User: The target is a bacterial DUF4387 domain-containing protein.

Target sequence: MRLRDLASTIRSKNAGVDLITFDILFKTREAYERAKACPALSREGIARLFRIPGDRIYSYVTFDPALAIKFTLRRQRPSGSAGEHDLFGAQQYAPLLDVEVS

Starting minibinder sequence: SEESEYEGVVLSDEEARSLMEIIAVLFEKTREHKKLSQDDKYFVVSRLMDLYEFLQKGNYGRYAYLARKLSKDKKFVKLVRKLFQ

In silico complex, binder last:
């Protein structure tokens, strides 16, 4: 099943000048527990999904009472390049939508 | 600044835990609410998660500041009140 089918909400928001936070709220505890156990949605999986070094993951938290996974990415400002944040070319949470969750 | 007024705020472990338990109840009430839109549920939950995380990490100054701002936020107050109606 895809993440978009298990989540009731997938959103992102700015968390200051250099940070962006992603919130994934699940429809049921079962969906949440499957996602928590999914390697593709682990801290390391998020780094691979967004094609970023692990040190750009500022925080990664699971919230059992909220049935939520929340993580914050640090924006990278590469020397001599513009628009680094546009690496994905879509809404910032878009890479999450089609992640396969077993 | 207004935020700096809260830098020295300290809560006991018991106080912090009690607040986190209240927030946990609010997560459930929001998730299970039958009439709130998904956007309104997210508006409430995302702010509650910030409060919860500050308490969990012992960042009581930032907790107190955000709690104060939310107590003045008409949309947040309105939606939280609906959870108890």
């Amino acid at each position: 099943m895809r993440l978009r089918d298990l989540a009731s909400t997938i959103r992102s928001k700015n968390a200051g000048v250099d940070l962006i936070t992603f919130d994934i709220l699940f429809k049921t505890r079962e969906a949440y527990e499957r996602a928590k156990a999914c390697p593709a949605l682990s801290r390391e999986g998020i780094a691979r999904l967004f094609r970023i070094p692990g040190d750009r993951i500022y925080s990664y938290v699971t919230f059992d009472p909220a049935l939520a996974i929340k993580f914050t990415l640090r924006r990278q400002r590469p020397s001599g390049s513009a628009g680094e944040h546009d690496l994905f070319g879509a809404q910032q949470y878009a890479p999450l939508l089609d992640v396969e969750v077993s | 600044s207004e935020e700096s007024e809260y830098e020295g705020v300290v809560l006991s472990d018991e106080e912090a835990r009690s607040l986190m338990e209240i927030i946990a109840v609010l997560f459930e009430k929001t998730r299970e609410h039958k009439k709130l839109s998904q956007d309104d549920k997210y508006f409430v939950v995302s702010r509650l998660m910030d409060l919860y995380e500050f308490l969990q990490k012992g960042n009581y100054g930032r907790y107190a500041y955000l709690a104060r701002k939310l107590s003045k936020d008409k949309k947040f107050v309105k939606l939280v009140r609906k959870l108890f109606q």

All structures and binding effects discussed here are computed predictions, not measurements.

The first step pairs D50Y with E53D in binder helix 3. Asp50 forms salt bridges with target Lys13 and Lys70, while Glu53 pairs with Lys70 and rests against target Phe63. Would these edits be worth keeping?

Reply: No, predicted binding declines, so the starting design remains the parent. The variant cannot be placed reliably on the target. Removing one carboxylate and shortening the other's reach probably weakens the pairing with the lysines.

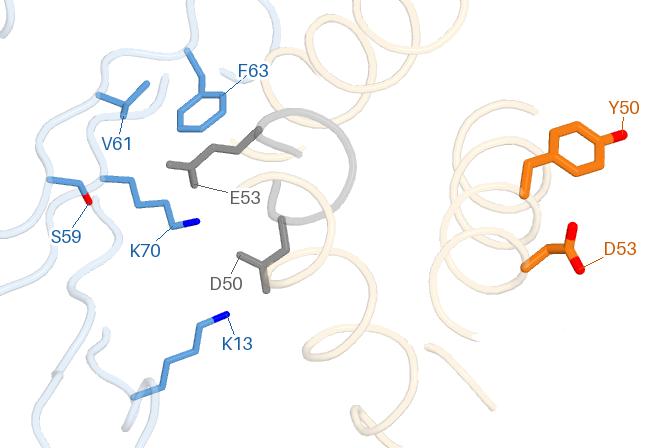
D50Y and E53D laid onto the parent's pose, with old side chains gray, new ones orange, and target Lys13, Phe63, Lys70 and their neighbours blue. Throughout, dashed lines are the polar contacts of just the one model drawn; the text follows the consensus of the predictions, so the two can differ.

User: In helix 3, Gln38 grazes target Ser8 and Thr9, and Ser46 grazes target Lys13 and Asp23. How would you characterise the impact of Q38L with S46A on the bound state?

Reply: It is predicted to be greatly destabilised, and the parent stays. No dependable pose emerges. Both edits remove polar groups beside a polar target surface, which may be the cost, but their effects cannot be separated.

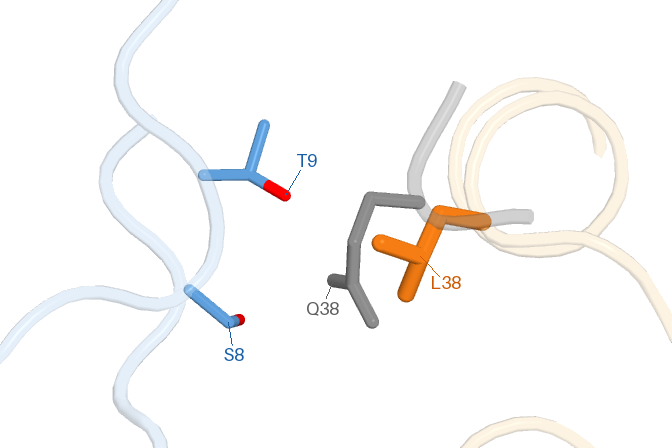
Q38L beside target Ser8 and Thr9.

User: Asp39, in helix 3, forms a salt bridge with target Arg11. If D39V were made, would binding suffer?

Reply: Yes, binding is expected to suffer, so Asp39 stays. Val39 only brushes Arg11. Valine has no charge to offer the arginine, making the lost salt bridge the likely cause.

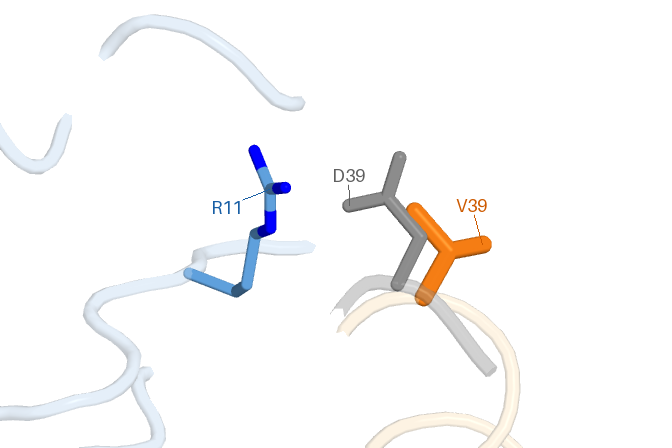
D39V beside target Arg11.

User: Phe27 in helix 2 lies against target Pro65 and Ala66, and Met49 in helix 3 against target Asp23, Phe63 and Ala66. What happens to binding if we go with F27L and M49W?

Reply: It gets much weaker in the prediction, and neither edit is kept. The binder's placement is uncertain. Leucine may cover less of the proline than a flat ring does, and tryptophan may crowd the methionine's space.

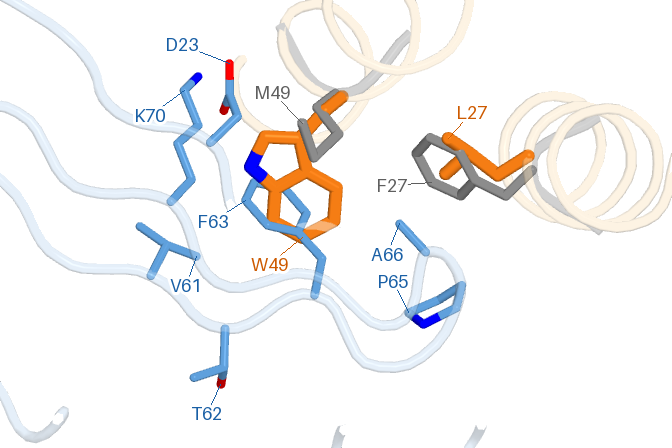
F27L and M49W laid onto the parent's pose, near target Asp23, Phe63, Pro65 and Ala66.

User: Binder Met49 and Glu53 both touch target Phe63, and Glu53 also pairs with target Lys70. If M49F and E53F were adopted, would they be worth keeping?

Reply: No, computed binding falls sharply, so the parent is unchanged. There is no trustworthy pose to inspect. Aromatic rings can pack well together, but these two may be too rigid to fit around Phe63, and Phe53 cannot form a salt bridge.

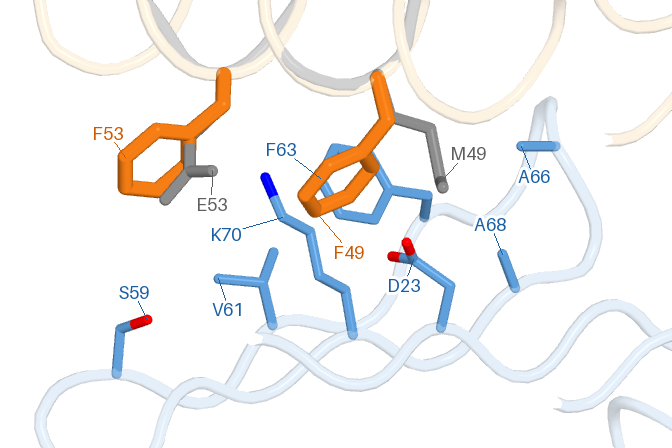
M49F and E53F laid onto the parent's pose, near target Phe63, Ala66 and Lys70.

User: Tyr42 in helix 3 sits against target Thr9, Arg11 and Asp23, and hydrogen bonds to that aspartate. How does Y42A affect the bound state?

Reply: The modelled bound state is strongly destabilised, so Tyr42 stays. No clear binding arrangement is found. Alanine has neither a ring for packing nor a hydroxyl for Asp23, and so large a loss from one edit suggests that the tyrosine is an anchor.

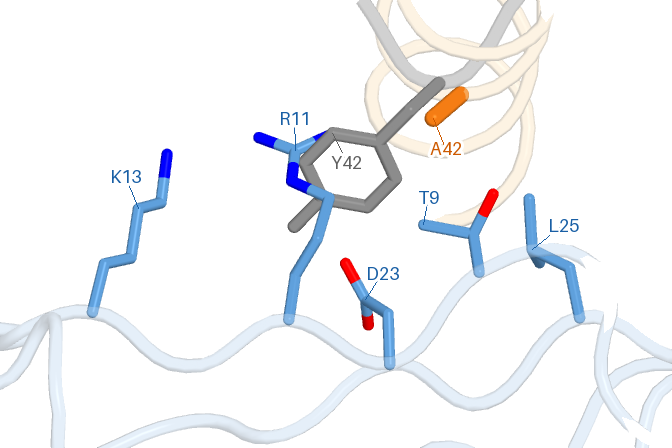
Y42A with target Thr9, Arg11 and Asp23.

User: Back at binder Met49 and Glu53, which share target Phe63, would binding suffer with M49I and E53W?

Reply: Yes, predicted binding suffers badly, and both edits are dropped. The new contacts cannot be read with confidence. Isoleucine branches near the backbone and lacks methionine's reach, while tryptophan replaces a charge with bulk. Either could be responsible.

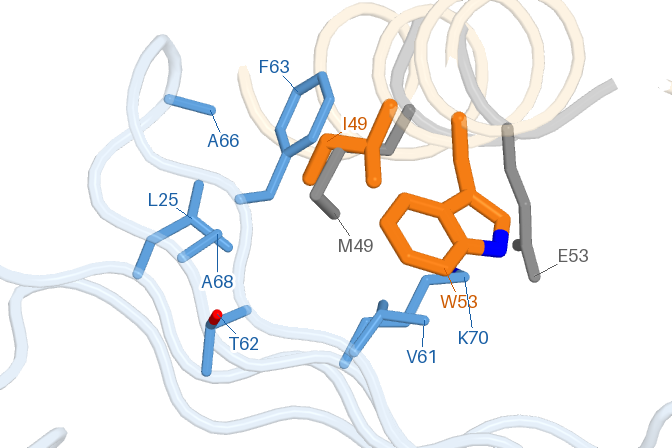
M49I and E53W near target Val61, Phe63, Ala66 and Lys70.

User: Arg31 in helix 2 hydrogen bonds to the backbone of target Pro65 and leans on target Leu67. What happens if we go with R31K?

Reply: Binding is predicted to weaken, so Arg31 stays. The variant's pose is unresolved. Lysine keeps the positive charge, which suggests that something more matters here, perhaps the broad, flat shape of arginine's guanidinium group.

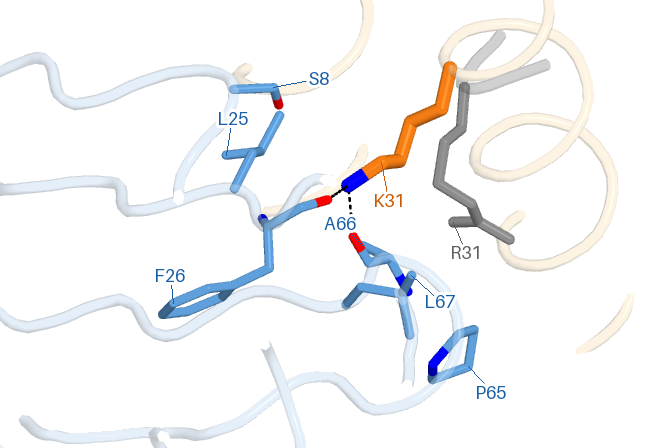
R31K near target Pro65, Ala66 and Leu67.

User: Binder Asp39 pairs with target Arg11, and binder Ser46 lightly touches target Lys13 and Asp23. Would D39E with S46W be worth adopting?

Reply: No, expected binding declines steeply, and the parent stands. The prediction offers no reliable pose. Glutamate preserves the charge, so crowding by tryptophan is a plausible cause, although the longer acid could also misalign the salt bridge.

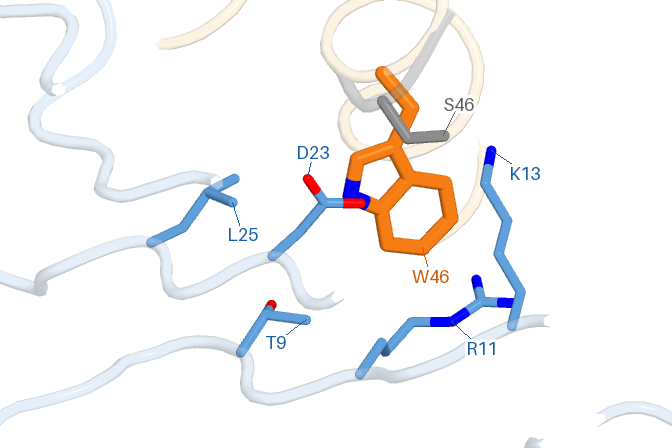
S46W near target Arg11, Lys13 and Asp23.

User: Binder Arg31 contacts target Pro65 and Leu67, while binder Tyr42 contacts target Thr9, Arg11 and Asp23. How would you characterise the bound state with R31Y and Y42L?

Reply: It is computed to be far less stable, so neither edit carries forward. Where the binder sits is unclear. Leucine cannot hydrogen bond to Asp23, a likely cost shared with Y42A, but replacing the arginine may contribute too.

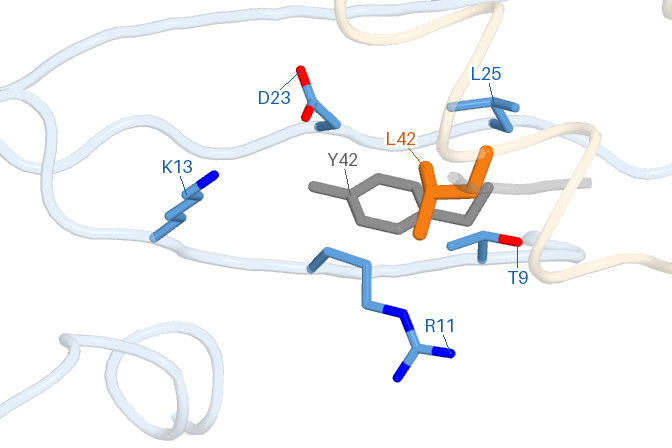
Y42L with target Thr9, Arg11 and Asp23.

User: Binder Gln38 makes only glancing contact with target Ser8 and Thr9. If Q38E were made, would binding suffer?

Reply: No, predicted binding actually improves, and this variant becomes the parent. Glu38 still grazes Ser8 and Thr9 and now also brushes target Arg11. No salt bridge to it appears, but another negative charge near that arginine plausibly adds attraction. Elsewhere, binder Arg31 loses its hydrogen bond to the target's Pro65 backbone, so that bond seems dispensable.

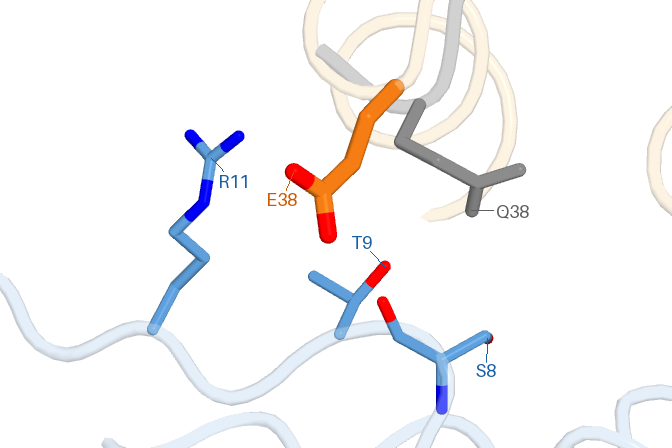
Q38E beside target Ser8, Thr9 and Arg11.

User: In this parent, binder Arg31 still rests on target Leu67. What happens to binding with R31Y alone?

Reply: It is predicted to get much weaker, so Arg31 is retained. No convincing pose is found. This shows that R31Y is costly even with Tyr42 intact, perhaps because a stiff ring cannot lie along Leu67 as arginine's flexible chain does.

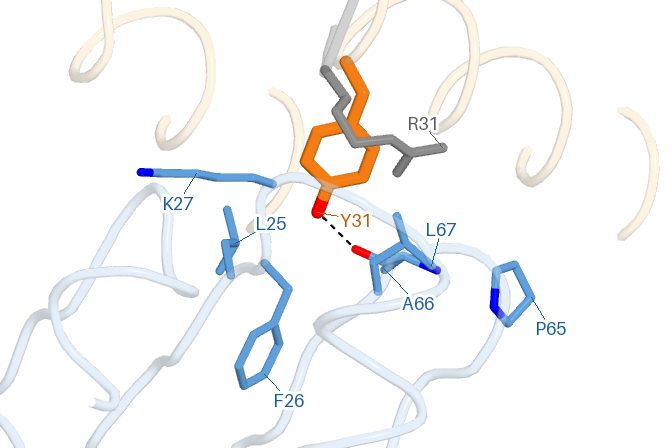
R31Y near target Lys27, Pro65 and Leu67.

User: Binder Glu38 skims target Ser8, Thr9 and Arg11. If E38P were adopted, would it be worth keeping?

Reply: No, modelled binding declines, and Glu38 stays. Pro38 skims the same residues, so the contacts alone do not explain the result. Proline removes the charge near Arg11 and may also strain helix 3.

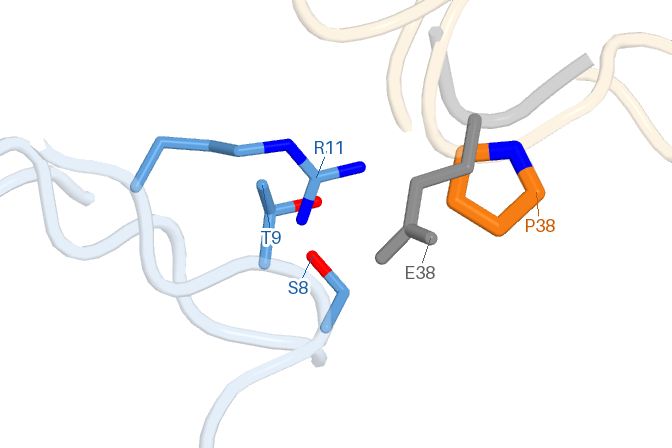
E38P beside target Ser8, Thr9 and Arg11.

User: In helix 3, Val45 sits against target Leu25, and Met49 now against target Phe63 and Ala66. What is the impact of V45L with M49W on the bound state?

Reply: It is severely destabilised in the prediction, so both edits are discarded. The binder has no well-defined placement. Both side chains grow, which may overfill a snug hydrophobic contact. Every variant so far that replaces Met49 fares much worse, though each carries a second edit.

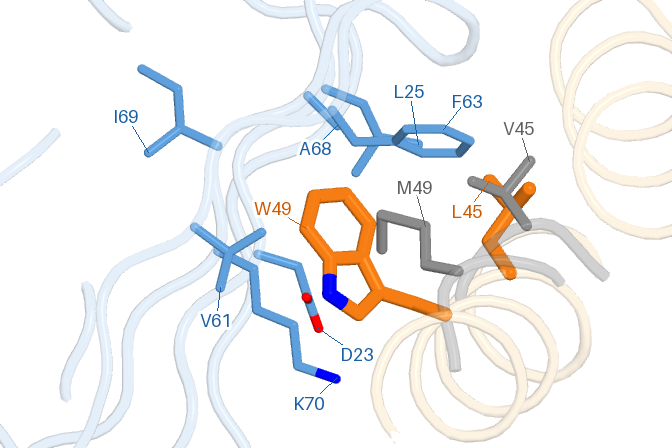
V45L and M49W near target Leu25, Phe63, Ala68 and Lys70.

User: Binder Ser46 now just grazes target Asp23. Would binding suffer if S46N were made?

Reply: Yes, it is expected to suffer greatly, so Ser46 stays. Asn46 gains a hydrogen bond to Asp23, but binder Tyr52 loses its packing against target Phe63. The larger side chain may shift how helix 3 sits, so that a local gain costs more elsewhere.

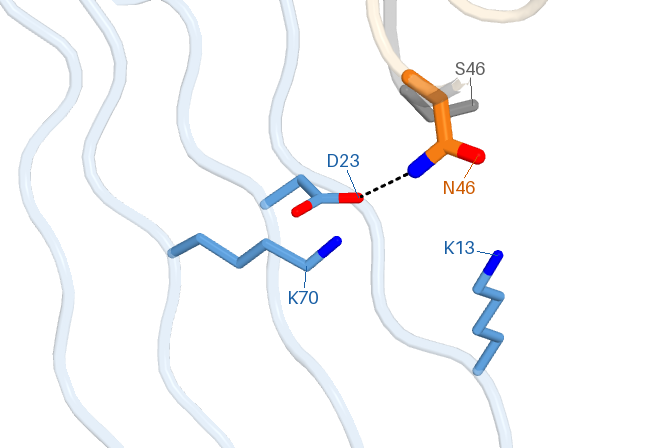
S46N with target Lys13, Asp23 and Lys70.

User: Binder Phe27 covers target Pro65 and Ala66. What happens if we go with F27W?

Reply: Computed binding gets far weaker, and Phe27 is kept. The binder takes a different pose, in which Trp27 has no consistent contact with the target. The larger ring probably does not fit where phenylalanine does.

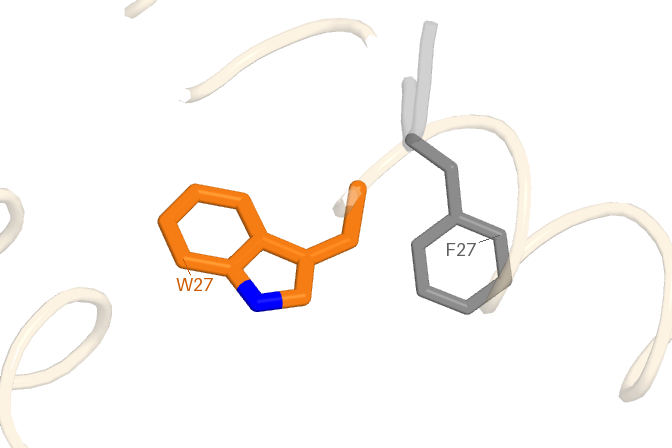
F27W with the parent laid onto the new pose and no target residue close enough to be drawn.

User: Binder Arg31 leans on target Leu67, and binder Glu53 on target Phe63. Would R31V with E53I be worth keeping?

Reply: No, predicted binding drops heavily, and the parent stays. The pose is too uncertain to assign contacts. Although both target partners are hydrophobic, short branched side chains may not reach them as the long charged ones do, and they also tend to be less favourable in helices.

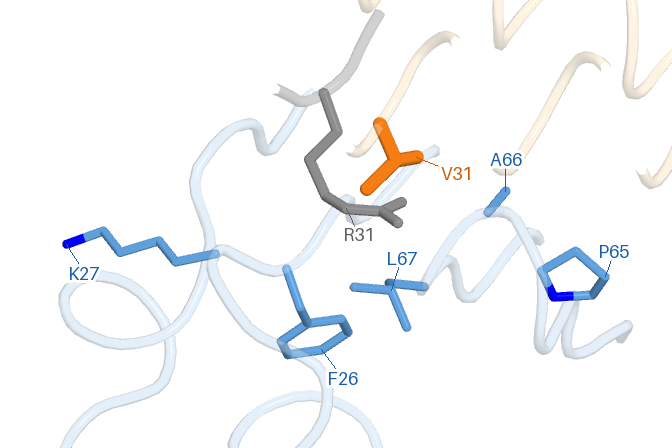
R31V near target Pro65, Ala66 and Leu67.

User: Leu36 in a binder loop and Gln56 in helix 3 both lack any persistent target contact. How would you characterise the impact of L36M with Q56M?

Reply: The bound state is predicted to be greatly stabilised, and this variant becomes the parent. Met36 still makes no lasting contact, Met56 lightly touches target Val61, and binder Met49 loses its packing against target Ala66. Met56 may extend the hydrophobic edge of the interface, but these contacts hardly explain so large a gain, and neither edit can be credited alone.

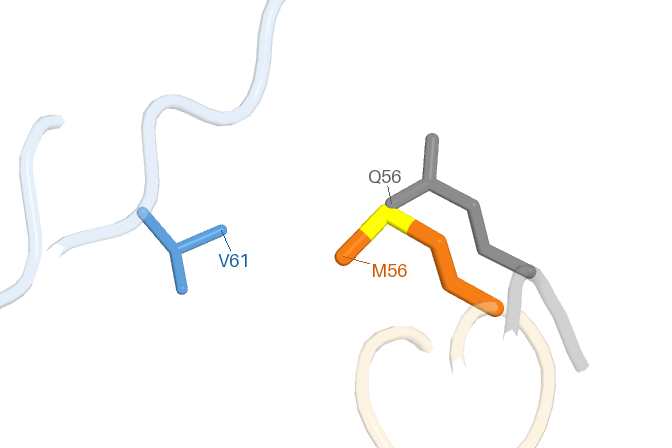
Q56M beside target Val61.

User: Binder Asp50 forms a salt bridge with target Lys70. If D50N were made, would binding suffer?

Reply: Yes, modelled binding suffers severely, so Asp50 stays. The binder adopts another pose, with Asn50 only brushing target Ser59 and Val61. Asparagine is about the same size as aspartate but neutral, which suggests that the charge helps hold the binder in place. The earlier variant containing D50Y fits that reading.

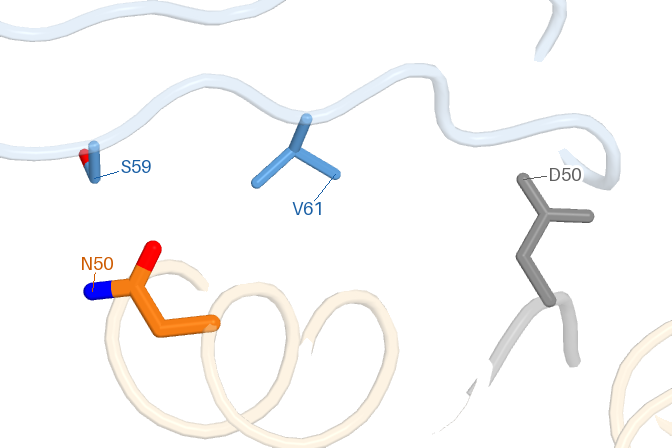
D50N with the parent laid onto the new pose, near target Ser59 and Val61.

User: Which design is best overall?

Reply: The one carrying L36M, Q38E and Q56M. It is predicted to bind far better than the starting design, and its interface is modelled with confidence.

Final sequence: SEESEYEGVVLSDEEARSLMEIIAVLFEKTREHKKMSEDDKYFVVSRLMDLYEFLMKGNYGRYAYLARKLSKDKKFVKLVRKLFQ

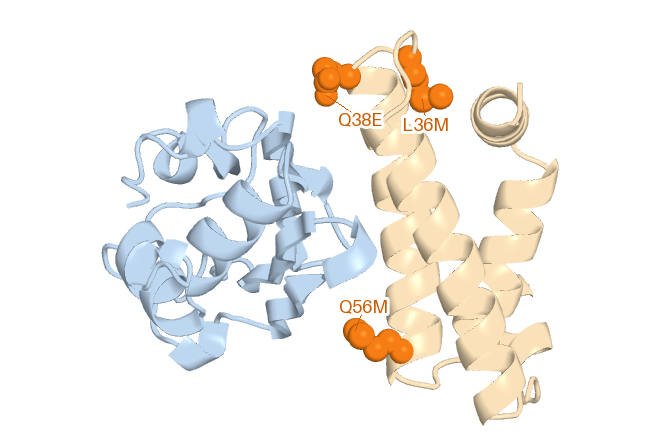
The whole final complex, with the target pale blue, the binder pale orange and the side chains that differ from the start as orange spheres.

User: What does this target want from a binder?

Reply: The predictions favour acidic side chains on helix 3 facing the basic residues of the target's strands. Binder Asp39 pairs with target Arg11, with Glu38 nearby, while binder Asp50 and Glu53 pair with target Lys70. Between them, binder Tyr42 supplies a ring against target Thr9 and Arg11 and a hydrogen bond to Asp23.

They also favour closely fitted packing. Binder Val45 meets target Leu25, and binder Met49, Tyr52 and Glu53 gather around target Phe63, with the flexible methionine also reaching target Ala68 and Lys70. From helix 2, Ala24 and Phe27 join Tyr52 on target Pro65, and the long Arg31 side chain lies on target Leu67. Methionines at binder positions 36 and 56 are favoured as a pair, for reasons that remain unclear.

The predictions argue against removing the binder's charge at 39 or 50, trimming Tyr42, enlarging Phe27 or Ser46, replacing Arg31, or putting proline at 38. Aromatic or branched replacements for Met49 also look unfavourable, though that evidence comes only from paired edits.